Researcher: The surface this nanobody covers on the molybdenum cofactor biosynthesis protein MoaE, from Chloroflexota, is made of helices with adjoining strands and loops.

Target sequence: MVETRREDFCVDEIIKKMKSPKSGALSIYLGTVREFPEGVGLEFEESSRAAQILGEIRERAIDRFEVEDVAIIHRVGFLGISENIVLVAVSAAHRESAFSACKSIIDDIKDLHKSWGREVWKQKST

Starting nanobody: EVQLVESGGGLVQPGGSLRLSCAASGFTIIDYVMSWVRQAPGKGLEWVSYIIGWGGYTNYADSVKGRFTISRDNSKNTLYLQMNSLRAEDTASYYCARENLAFGSEAVWGQGTLVTVSS

Predicted complex (target, then binder):
């Protein structure tokens, strides 16, 4: 499952949907907006191309790792400090595959963020 | 000024190889999704490959997977496409592109370089 959306997501609901009798491990990554000097948040434009690349990242990870399922949910619009950005969830028979795939997916998404996201800064009075 | 300039196209026999270059100026290619797109004579645009980010994630169209390799030299700010095992259906004008994913970024295209694969 790959989804982009403006509204926040519920991690627990995603976890429940991904549990399976075949899976002994579920690895979760939750990316949130970290504070930075003079900043108020991050913004991600709605982009069908970015959503397509997220889907390709998921499919490559499924092809490369022994995993049962992968979910990627990424928010768009303005995200303030501490708000959720992205959830990556990986289910696998064993923890080594779940961790390895999850890390690979996170690294690829962080690379995409450099082209897709922008920092939003405090306005100055002039 | 933002520019992309392709080079390295030409005439090659089936089974041959070529390396295309794309010199970028006015921006840093490592910060963008950079792609190769081709247009065969009388046909529409076909996406070929892209590379993104500092980690250099790459992907390919199925039609070129295993034969083409996208790469870059960050010190020269230059994108490459190594084309091996060329076929007649690879005949096209090849364009280098900076993709538009974000606010304030504009898609940028080169002028293209012609690759002809013929006996």
């Amino acid at each position: 499952m790959v989804e982009t959306r403006r509204e926040d997501f519920c991690v627990d609901e995603i976890i429940k949907k991904m549990k399976s009798p075949k899976s002994g491990a579920l690895s979760i990554y939750l990316g949130t907006v970290r504070e930075f000097p003079e900043g108020v948040g991050l913004e991600f434009e709605e982009s069908s191309r970015a959503a397509q690349i997220l889907g390709e990242i998921r499919e490559r990870a499924i092809d490369r790792f022994e995993v049962e399922d992968v979910a990627i949910i990424h928010r768009v619009g303005f995200l303030g400090i501490s708000e959720n950005i992205v959830l990556v969830a990986v289910s696998a028979a064993h923890r080594e595959s779940a961790f390895s795939a999850c890390k690979s997916i996170i690294d690829d998404i962080k690379d995409l963020h450099k082209s897709w996201g922008r920092e939003v800064w405090k306005q100055k009075s002039t | 000024e933002v520019q992309l300039v392709e080079s390295g196209g030409g005439l090659v026999q089936p089974g041959g190889s070529l390396r295309l270059s794309c010199a970028a100026s006015g921006f840093t290619i490592i910060d963008y999704v950079m792609s190769w797109v081709r247009q065969a004579p009388g046909k529409g645009l076909e996406w070929v490959s892209y590379i993104i980010g500092w980690g250099g994630y790459t992907n390919y169209a199925d039609s070129v997977k295993g034969r083409f390799t996208i790469s870059r030299d960050n010190s020269k700010n230059t994108l490459y496409l190594q084309m091996n095992s060329l076929r007649a259906e690879d005949t096209a004008s090849y364009y280098c592109a900076r993709e538009n994913l974000a606010f304030g970024s504009e898609a940028v295209w080169g002028q293209g370089t012609l690759v002809t694969v013929s006996s």

Modeller: Numbering runs sequentially along each chain, without an antibody scheme. All structures and effects on binding here come from computation rather than experiment. Each step is compared with the baseline, the best design so far, and every change is in the nanobody.

Researcher: Take tryptophan in place of Tyr50 and glutamine in place of Trp54, both in CDR2. Is predicted binding up, down or flat?

Modeller: Far down, with no reliable pose. Tyr50 lies against the target's Arg49, Ile53 and Glu56, hydrogen-bonding to the last. Trp54 rests on target Lys114, its backbone bonded to Asp111. Either change could be responsible.

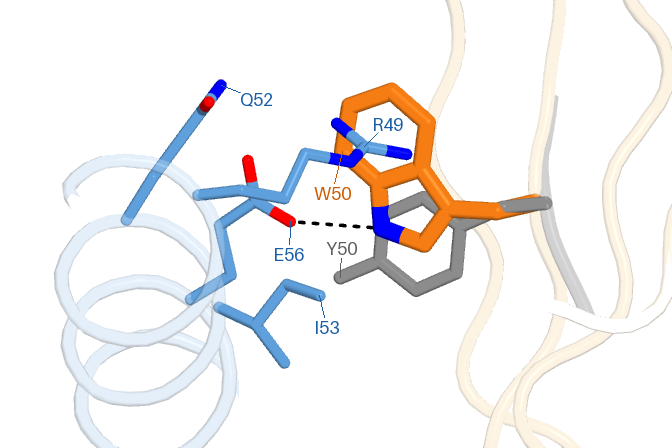
Tryptophan in place of Tyr50 near target Arg49, Ile53 and Glu56, with the old side chain gray, the new orange and the target blue. The close-ups each come from a single predicted structure, whose polar contacts are dashed; only those that persist from model to model count as bonds in the text.

Researcher: Which way does binding move with aspartate in place of Ala102 and leucine in place of Phe103, in CDR3?

Modeller: Sharply downward in the prediction, leaving no dependable pose. Ala102 only grazes the target, while Phe103 covers its Glu43, Phe44, Glu45 and Arg118. Acid near Glu45 or loss of the ring might explain it.

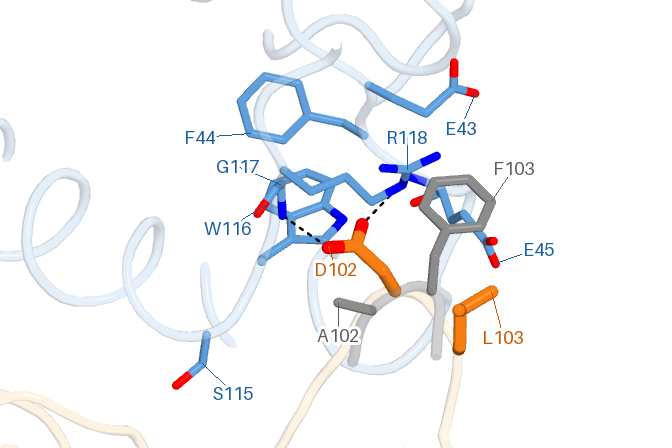
Aspartate in place of Ala102 and leucine in place of Phe103, near target Glu43, Phe44, Glu45 and Arg118.

Researcher: Is valine in place of Tyr50 neutral?

Modeller: No, it is predicted to be very detrimental, and the pose becomes uncertain. Valine probably cannot span the target helix as tyrosine does, and it has no hydroxyl for Glu56.

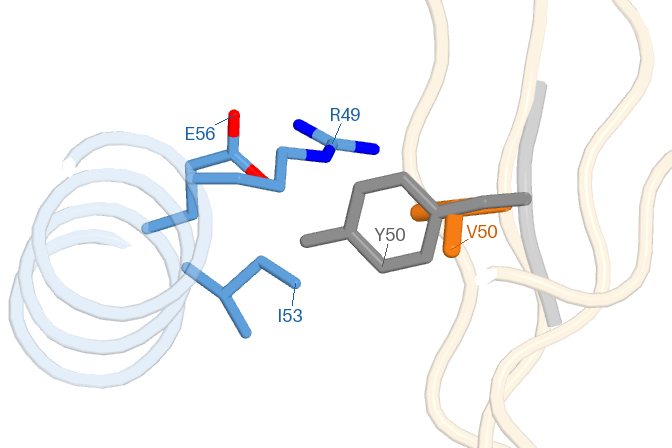
Valine in place of Tyr50, near target Arg49, Ile53 and Glu56.

Researcher: Does asparagine in place of Leu101, in CDR3, improve the fit?

Modeller: No, modelled binding worsens greatly, with no credible pose. Leucine nestles among the target's Arg49, Ala50, Ser115 and Trp116. A polar amide there would likely shed water without adequate hydrogen bonds in return.

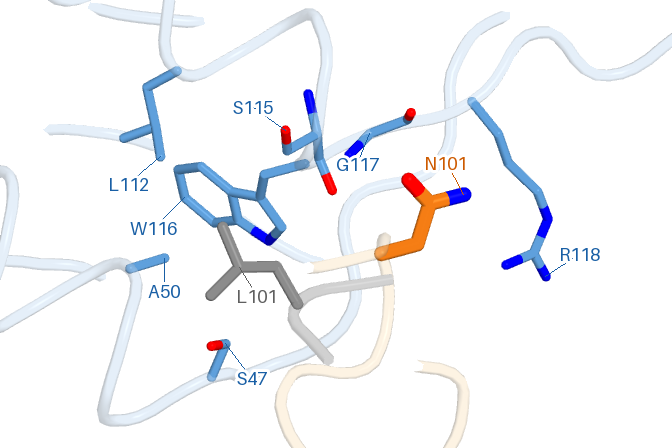
Asparagine in place of Leu101, near target Ala50, Ser115 and Trp116.

Researcher: Up, down or flat for tyrosine in place of Val33, in CDR1?

Modeller: Predicted binding is far down, and no convincing pose emerges. Valine makes a nonpolar contact with target Ile53, where a large ring may not fit.

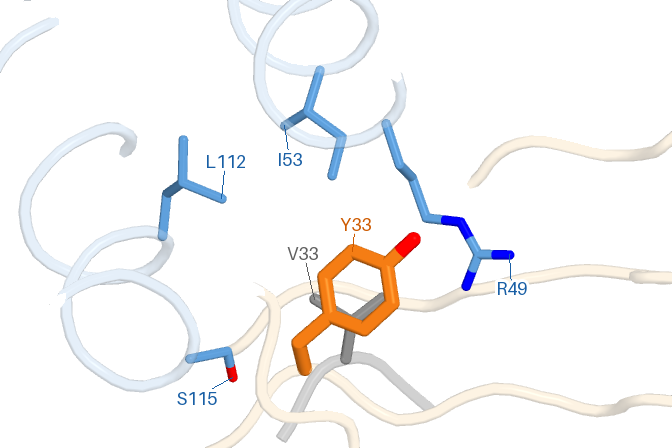
Tyrosine in place of Val33, near target Ile53, Leu112 and Ser115.

Researcher: Where does binding go with glycine in place of Ala102?

Modeller: Essentially nowhere in the prediction, so the baseline stays. Alanine brushes the target's Glu45, Ser115 and Trp116, and glycine just Glu45. The methyl group seems to contribute little.

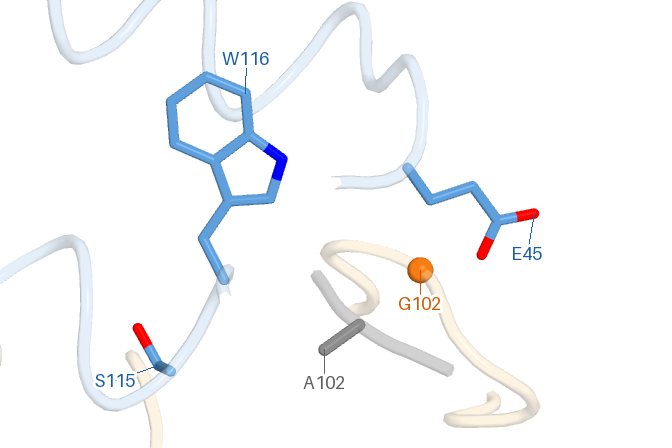
Glycine in place of Ala102, near target Glu45, Ser115 and Trp116.

Researcher: Is methionine in place of Tyr57, in CDR2, a neutral change?

Modeller: No, the predicted benefit is large, and this becomes the baseline. Tyrosine hydrogen-bonds to the backbone of target Glu56 and lies against Ile57, Arg60 and Asp108. Methionine gives up that bond but touches all four, perhaps because a flexible chain settles better along the helix. The nanobody's Leu101 also gains a backbone hydrogen bond to target Ser115, though some packing elsewhere is lost.

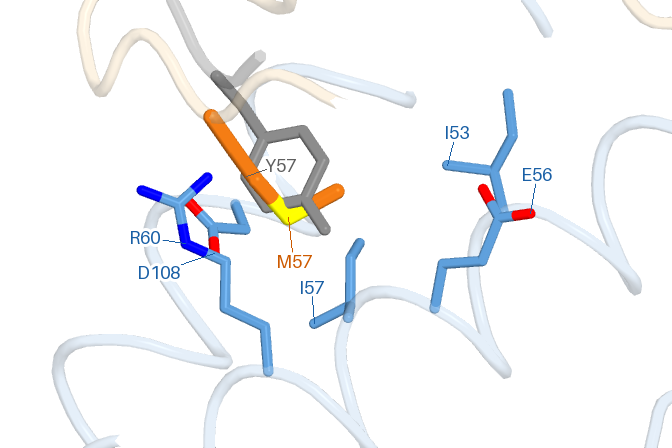
Methionine in place of Tyr57, near target Glu56, Ile57, Arg60 and Asp108.

Researcher: Do glutamine in place of Val33 and tyrosine in place of Phe103 improve complementarity?

Modeller: No, computed binding is much worse, without a trustworthy pose. In this baseline Val33 touches target Ser115 and bonds to it through the backbone, while Phe103 rests on target Glu45. Both changes add polarity, and their effects cannot be separated.

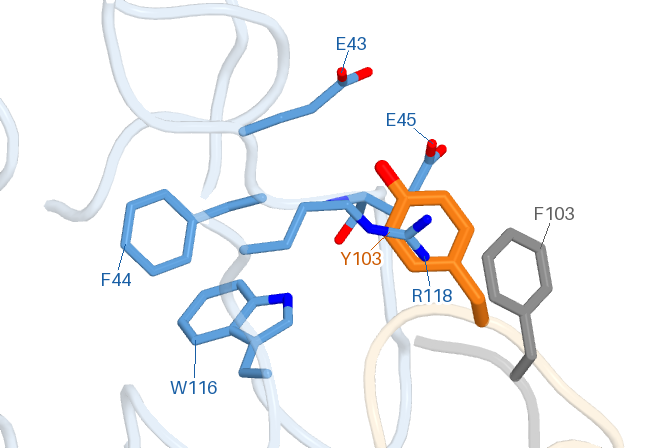
Tyrosine in place of Phe103, laid onto the earlier design's pose near target Glu43, Phe44 and Glu45.

Researcher: With glycine in place of Ser35, in CDR1, and tyrosine in place of Leu101, is it up, down or flat?

Modeller: Steeply down in the model, and the pose is unresolved. Ser35 hardly reaches target Arg49, but Leu101 is now enclosed by the target's Arg49, Ala50, Ile53, Leu112, Ser115 and Trp116. Tyrosine may overfill that pocket, though glycine could contribute too.

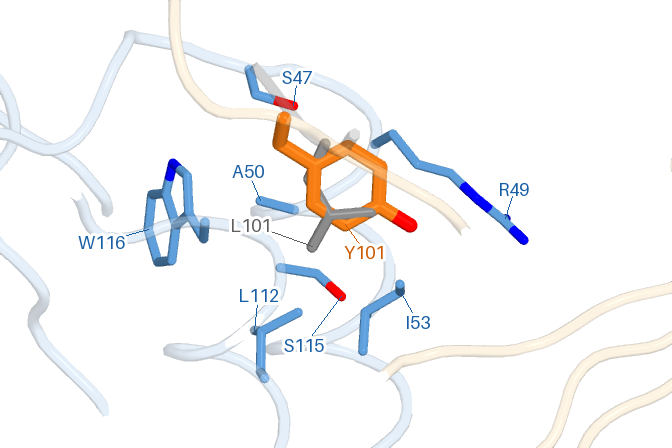
Tyrosine in place of Leu101, near target Ala50, Ile53, Leu112 and Trp116.

Researcher: Which direction for tryptophan in place of Tyr50 with tyrosine in place of Ala102?

Modeller: Far downward, by prediction, with no reliable pose. Tyr50 holds target Ile53 and Glu56, and Ala102 sits against target Glu45. Either larger ring might crowd the interface.

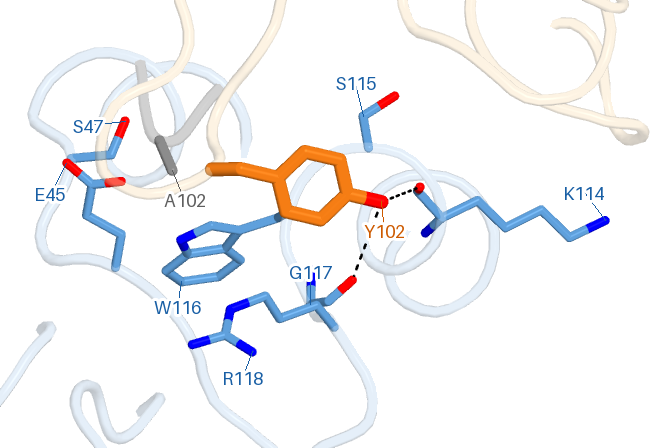
Tyrosine in place of Ala102, near target Glu45, Ser47 and Trp116.

Researcher: Are leucine in place of Val33 and arginine in place of Asn100, in CDR3, neutral together?

Modeller: No, they are predicted to be beneficial, and both enter the baseline. Leucine keeps the backbone bond to target Ser115 but loses the packing there. Asparagine only skims Ser115, whereas arginine lies against it and hydrogen-bonds to the backbone of target Lys114 and Gly117, despite the like charge of Arg118 nearby. The nanobody's Glu106 also gains a salt bridge to Arg118. Arginine's reach is a plausible cause, but the changes share the credit.

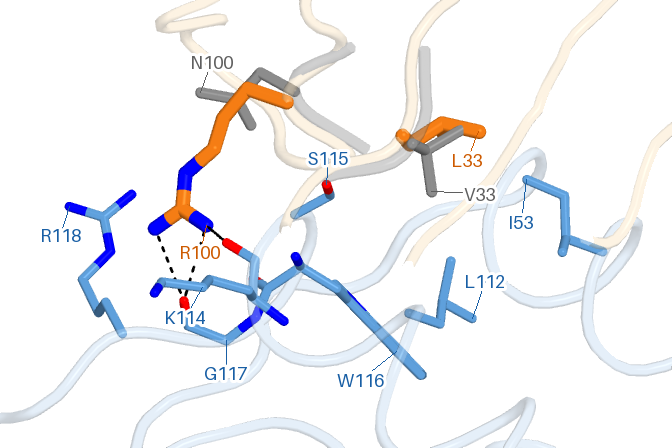
Arginine in place of Asn100 and leucine in place of Val33, near target Lys114, Ser115, Gly117 and Arg118.

Researcher: Do histidine in place of Leu33 and glutamine in place of Arg100 improve the interface?

Modeller: No, expected binding worsens greatly, and no firm pose remains. Glutamine may fall short of the target backbone that arginine reaches, or histidine's polar ring may sit poorly beside target Ser115.

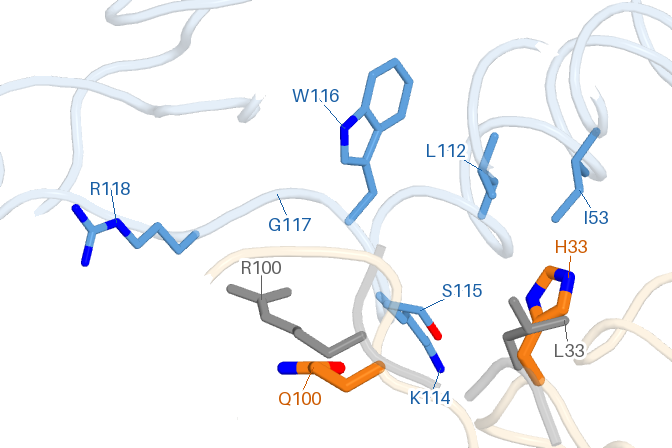
Glutamine in place of Arg100 and histidine in place of Leu33, near target Lys114, Ser115 and Gly117.

Researcher: Up, down or flat with leucine in place of Ile52, in CDR2, and glycine in place of Ala102?

Modeller: Up in the prediction, and both carry forward. Leucine touches target Asp111 and Leu112 as isoleucine does, and glycine loosens the contact with target Glu45. Elsewhere, Leu33 gains target Ile53 and Phe103 regains Glu43 and Phe44, while Asp31 and Arg100 lose their bonds to target Lys114. Glycine alone is neutral on an earlier baseline, which hints at leucine without isolating it.

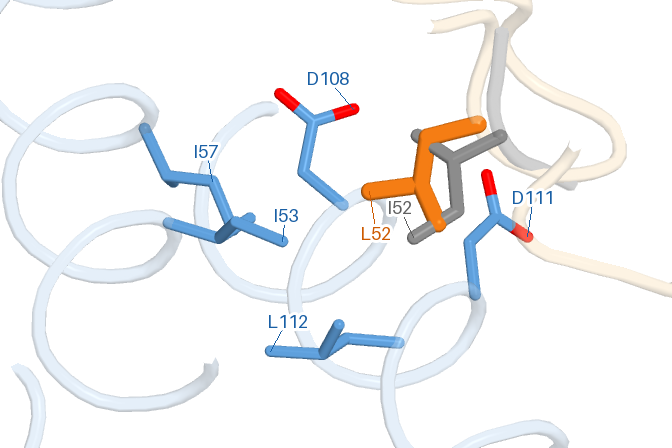
Leucine in place of Ile52, near target Asp111 and Leu112.

Researcher: Which way does isoleucine in place of Glu99, in CDR3, move binding?

Modeller: Downward, as modelled. Glutamate forms a salt bridge with target Arg49, while isoleucine merely brushes Ser115. The nanobody's Tyr50 picks up contact with Arg49, but that apparently cannot replace the charge pairing.

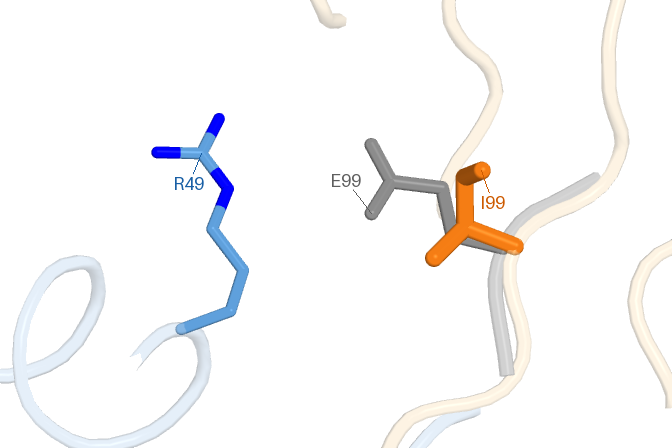
Isoleucine in place of Glu99, near target Arg49.

Researcher: Is tyrosine in place of Gly53, in CDR2, neutral?

Modeller: No, it is strongly detrimental in the prediction. Both residues only graze target Asp111, and neighbouring nanobody residues even gain contacts, so contacts do not explain this. The loop may need glycine's backbone freedom.

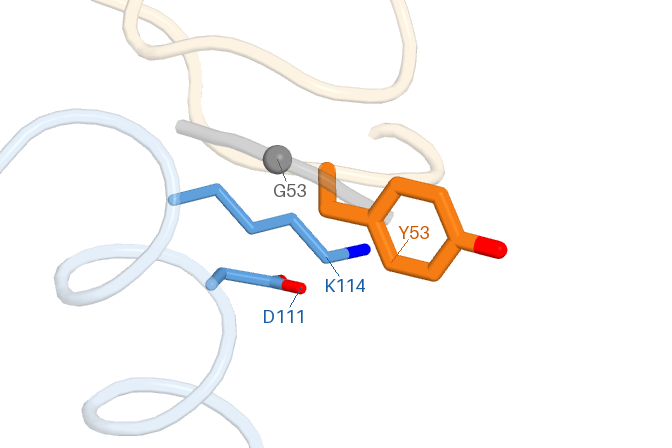
Tyrosine in place of Gly53, near target Asp111 and Lys114.

Researcher: Does isoleucine in place of Tyr32, in CDR1, improve complementarity?

Modeller: No, computed binding worsens. Tyrosine lies against target Lys114, while isoleucine scarcely touches Ser115. Despite some gains elsewhere, Trp54 loses its backbone bond to target Asp111, and Leu52 and Leu101 lose target Leu112. The ring may both support the lysine's long chain and steady nearby loops.

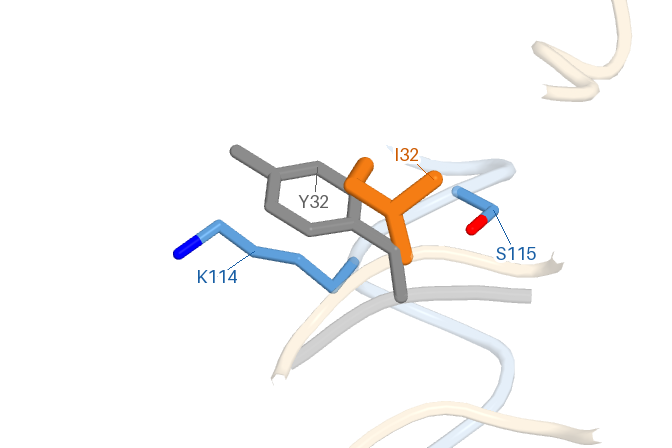
Isoleucine in place of Tyr32, near target Lys114 and Ser115.

Researcher: And serine in place of Tyr32 with valine in place of Tyr50: up, down or flat?

Modeller: Far down, by prediction. Serine loses target Lys114, and valine gives up the packing on target Ile53 and the hydrogen bond to Glu56. A new salt bridge from the nanobody's Asp31 to Lys114 does not compensate. This agrees with the losses on replacing either tyrosine alone.

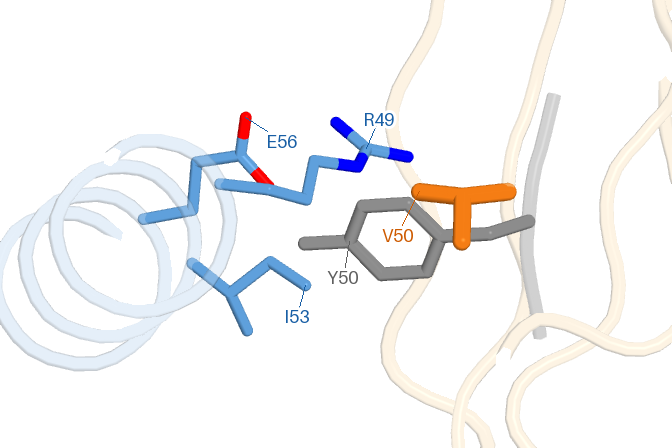
Valine in place of Tyr50, near target Arg49, Ile53 and Glu56.

Researcher: Which design is best overall?

Modeller: The one carrying Leu33, Leu52, Met57, Arg100 and Gly102. Its predicted binding is far better than the start's, with a confidently modelled interface.

Final nanobody: EVQLVESGGGLVQPGGSLRLSCAASGFTIIDYLMSWVRQAPGKGLEWVSYILGWGGMTNYADSVKGRFTISRDNSKNTLYLQMNSLRAEDTASYYCARERLGFGSEAVWGQGTLVTVSS

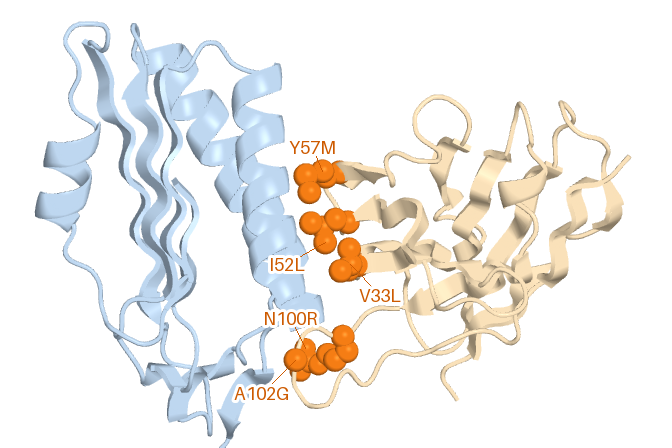
The whole final complex, with the target pale blue, the nanobody pale orange and the side chains that differ from the start as orange spheres.

Researcher: What does this target want from a binder?

Modeller: The predictions favor medium-sized nonpolar side chains against its helices. Leu101 fills the pocket by target Ala50, Leu112 and Trp116, and Met57 lies along target Ile57 and Arg60. Leu33 and Leu52 meet target Ile53 and Leu112 respectively, though each comes from a paired change.

Around these, they favor Tyr50 bonding to target Glu56, Glu99 pairing with target Arg49, and Tyr32 against target Lys114. With less direct evidence, they support Arg100 reaching the target backbone at Ser115 and Gly117, Phe103 covering target Glu43 to Glu45, and the backbone bonds from Trp54 and Gly55 to target Asp111.

They favor keeping nanobody position 53 as glycine and 102 small. What they suggest avoiding is a large ring at 33 or 53, a polar side chain at 101, a smaller residue for either tyrosine at 32 or 50, and loss of the negative charge at 99.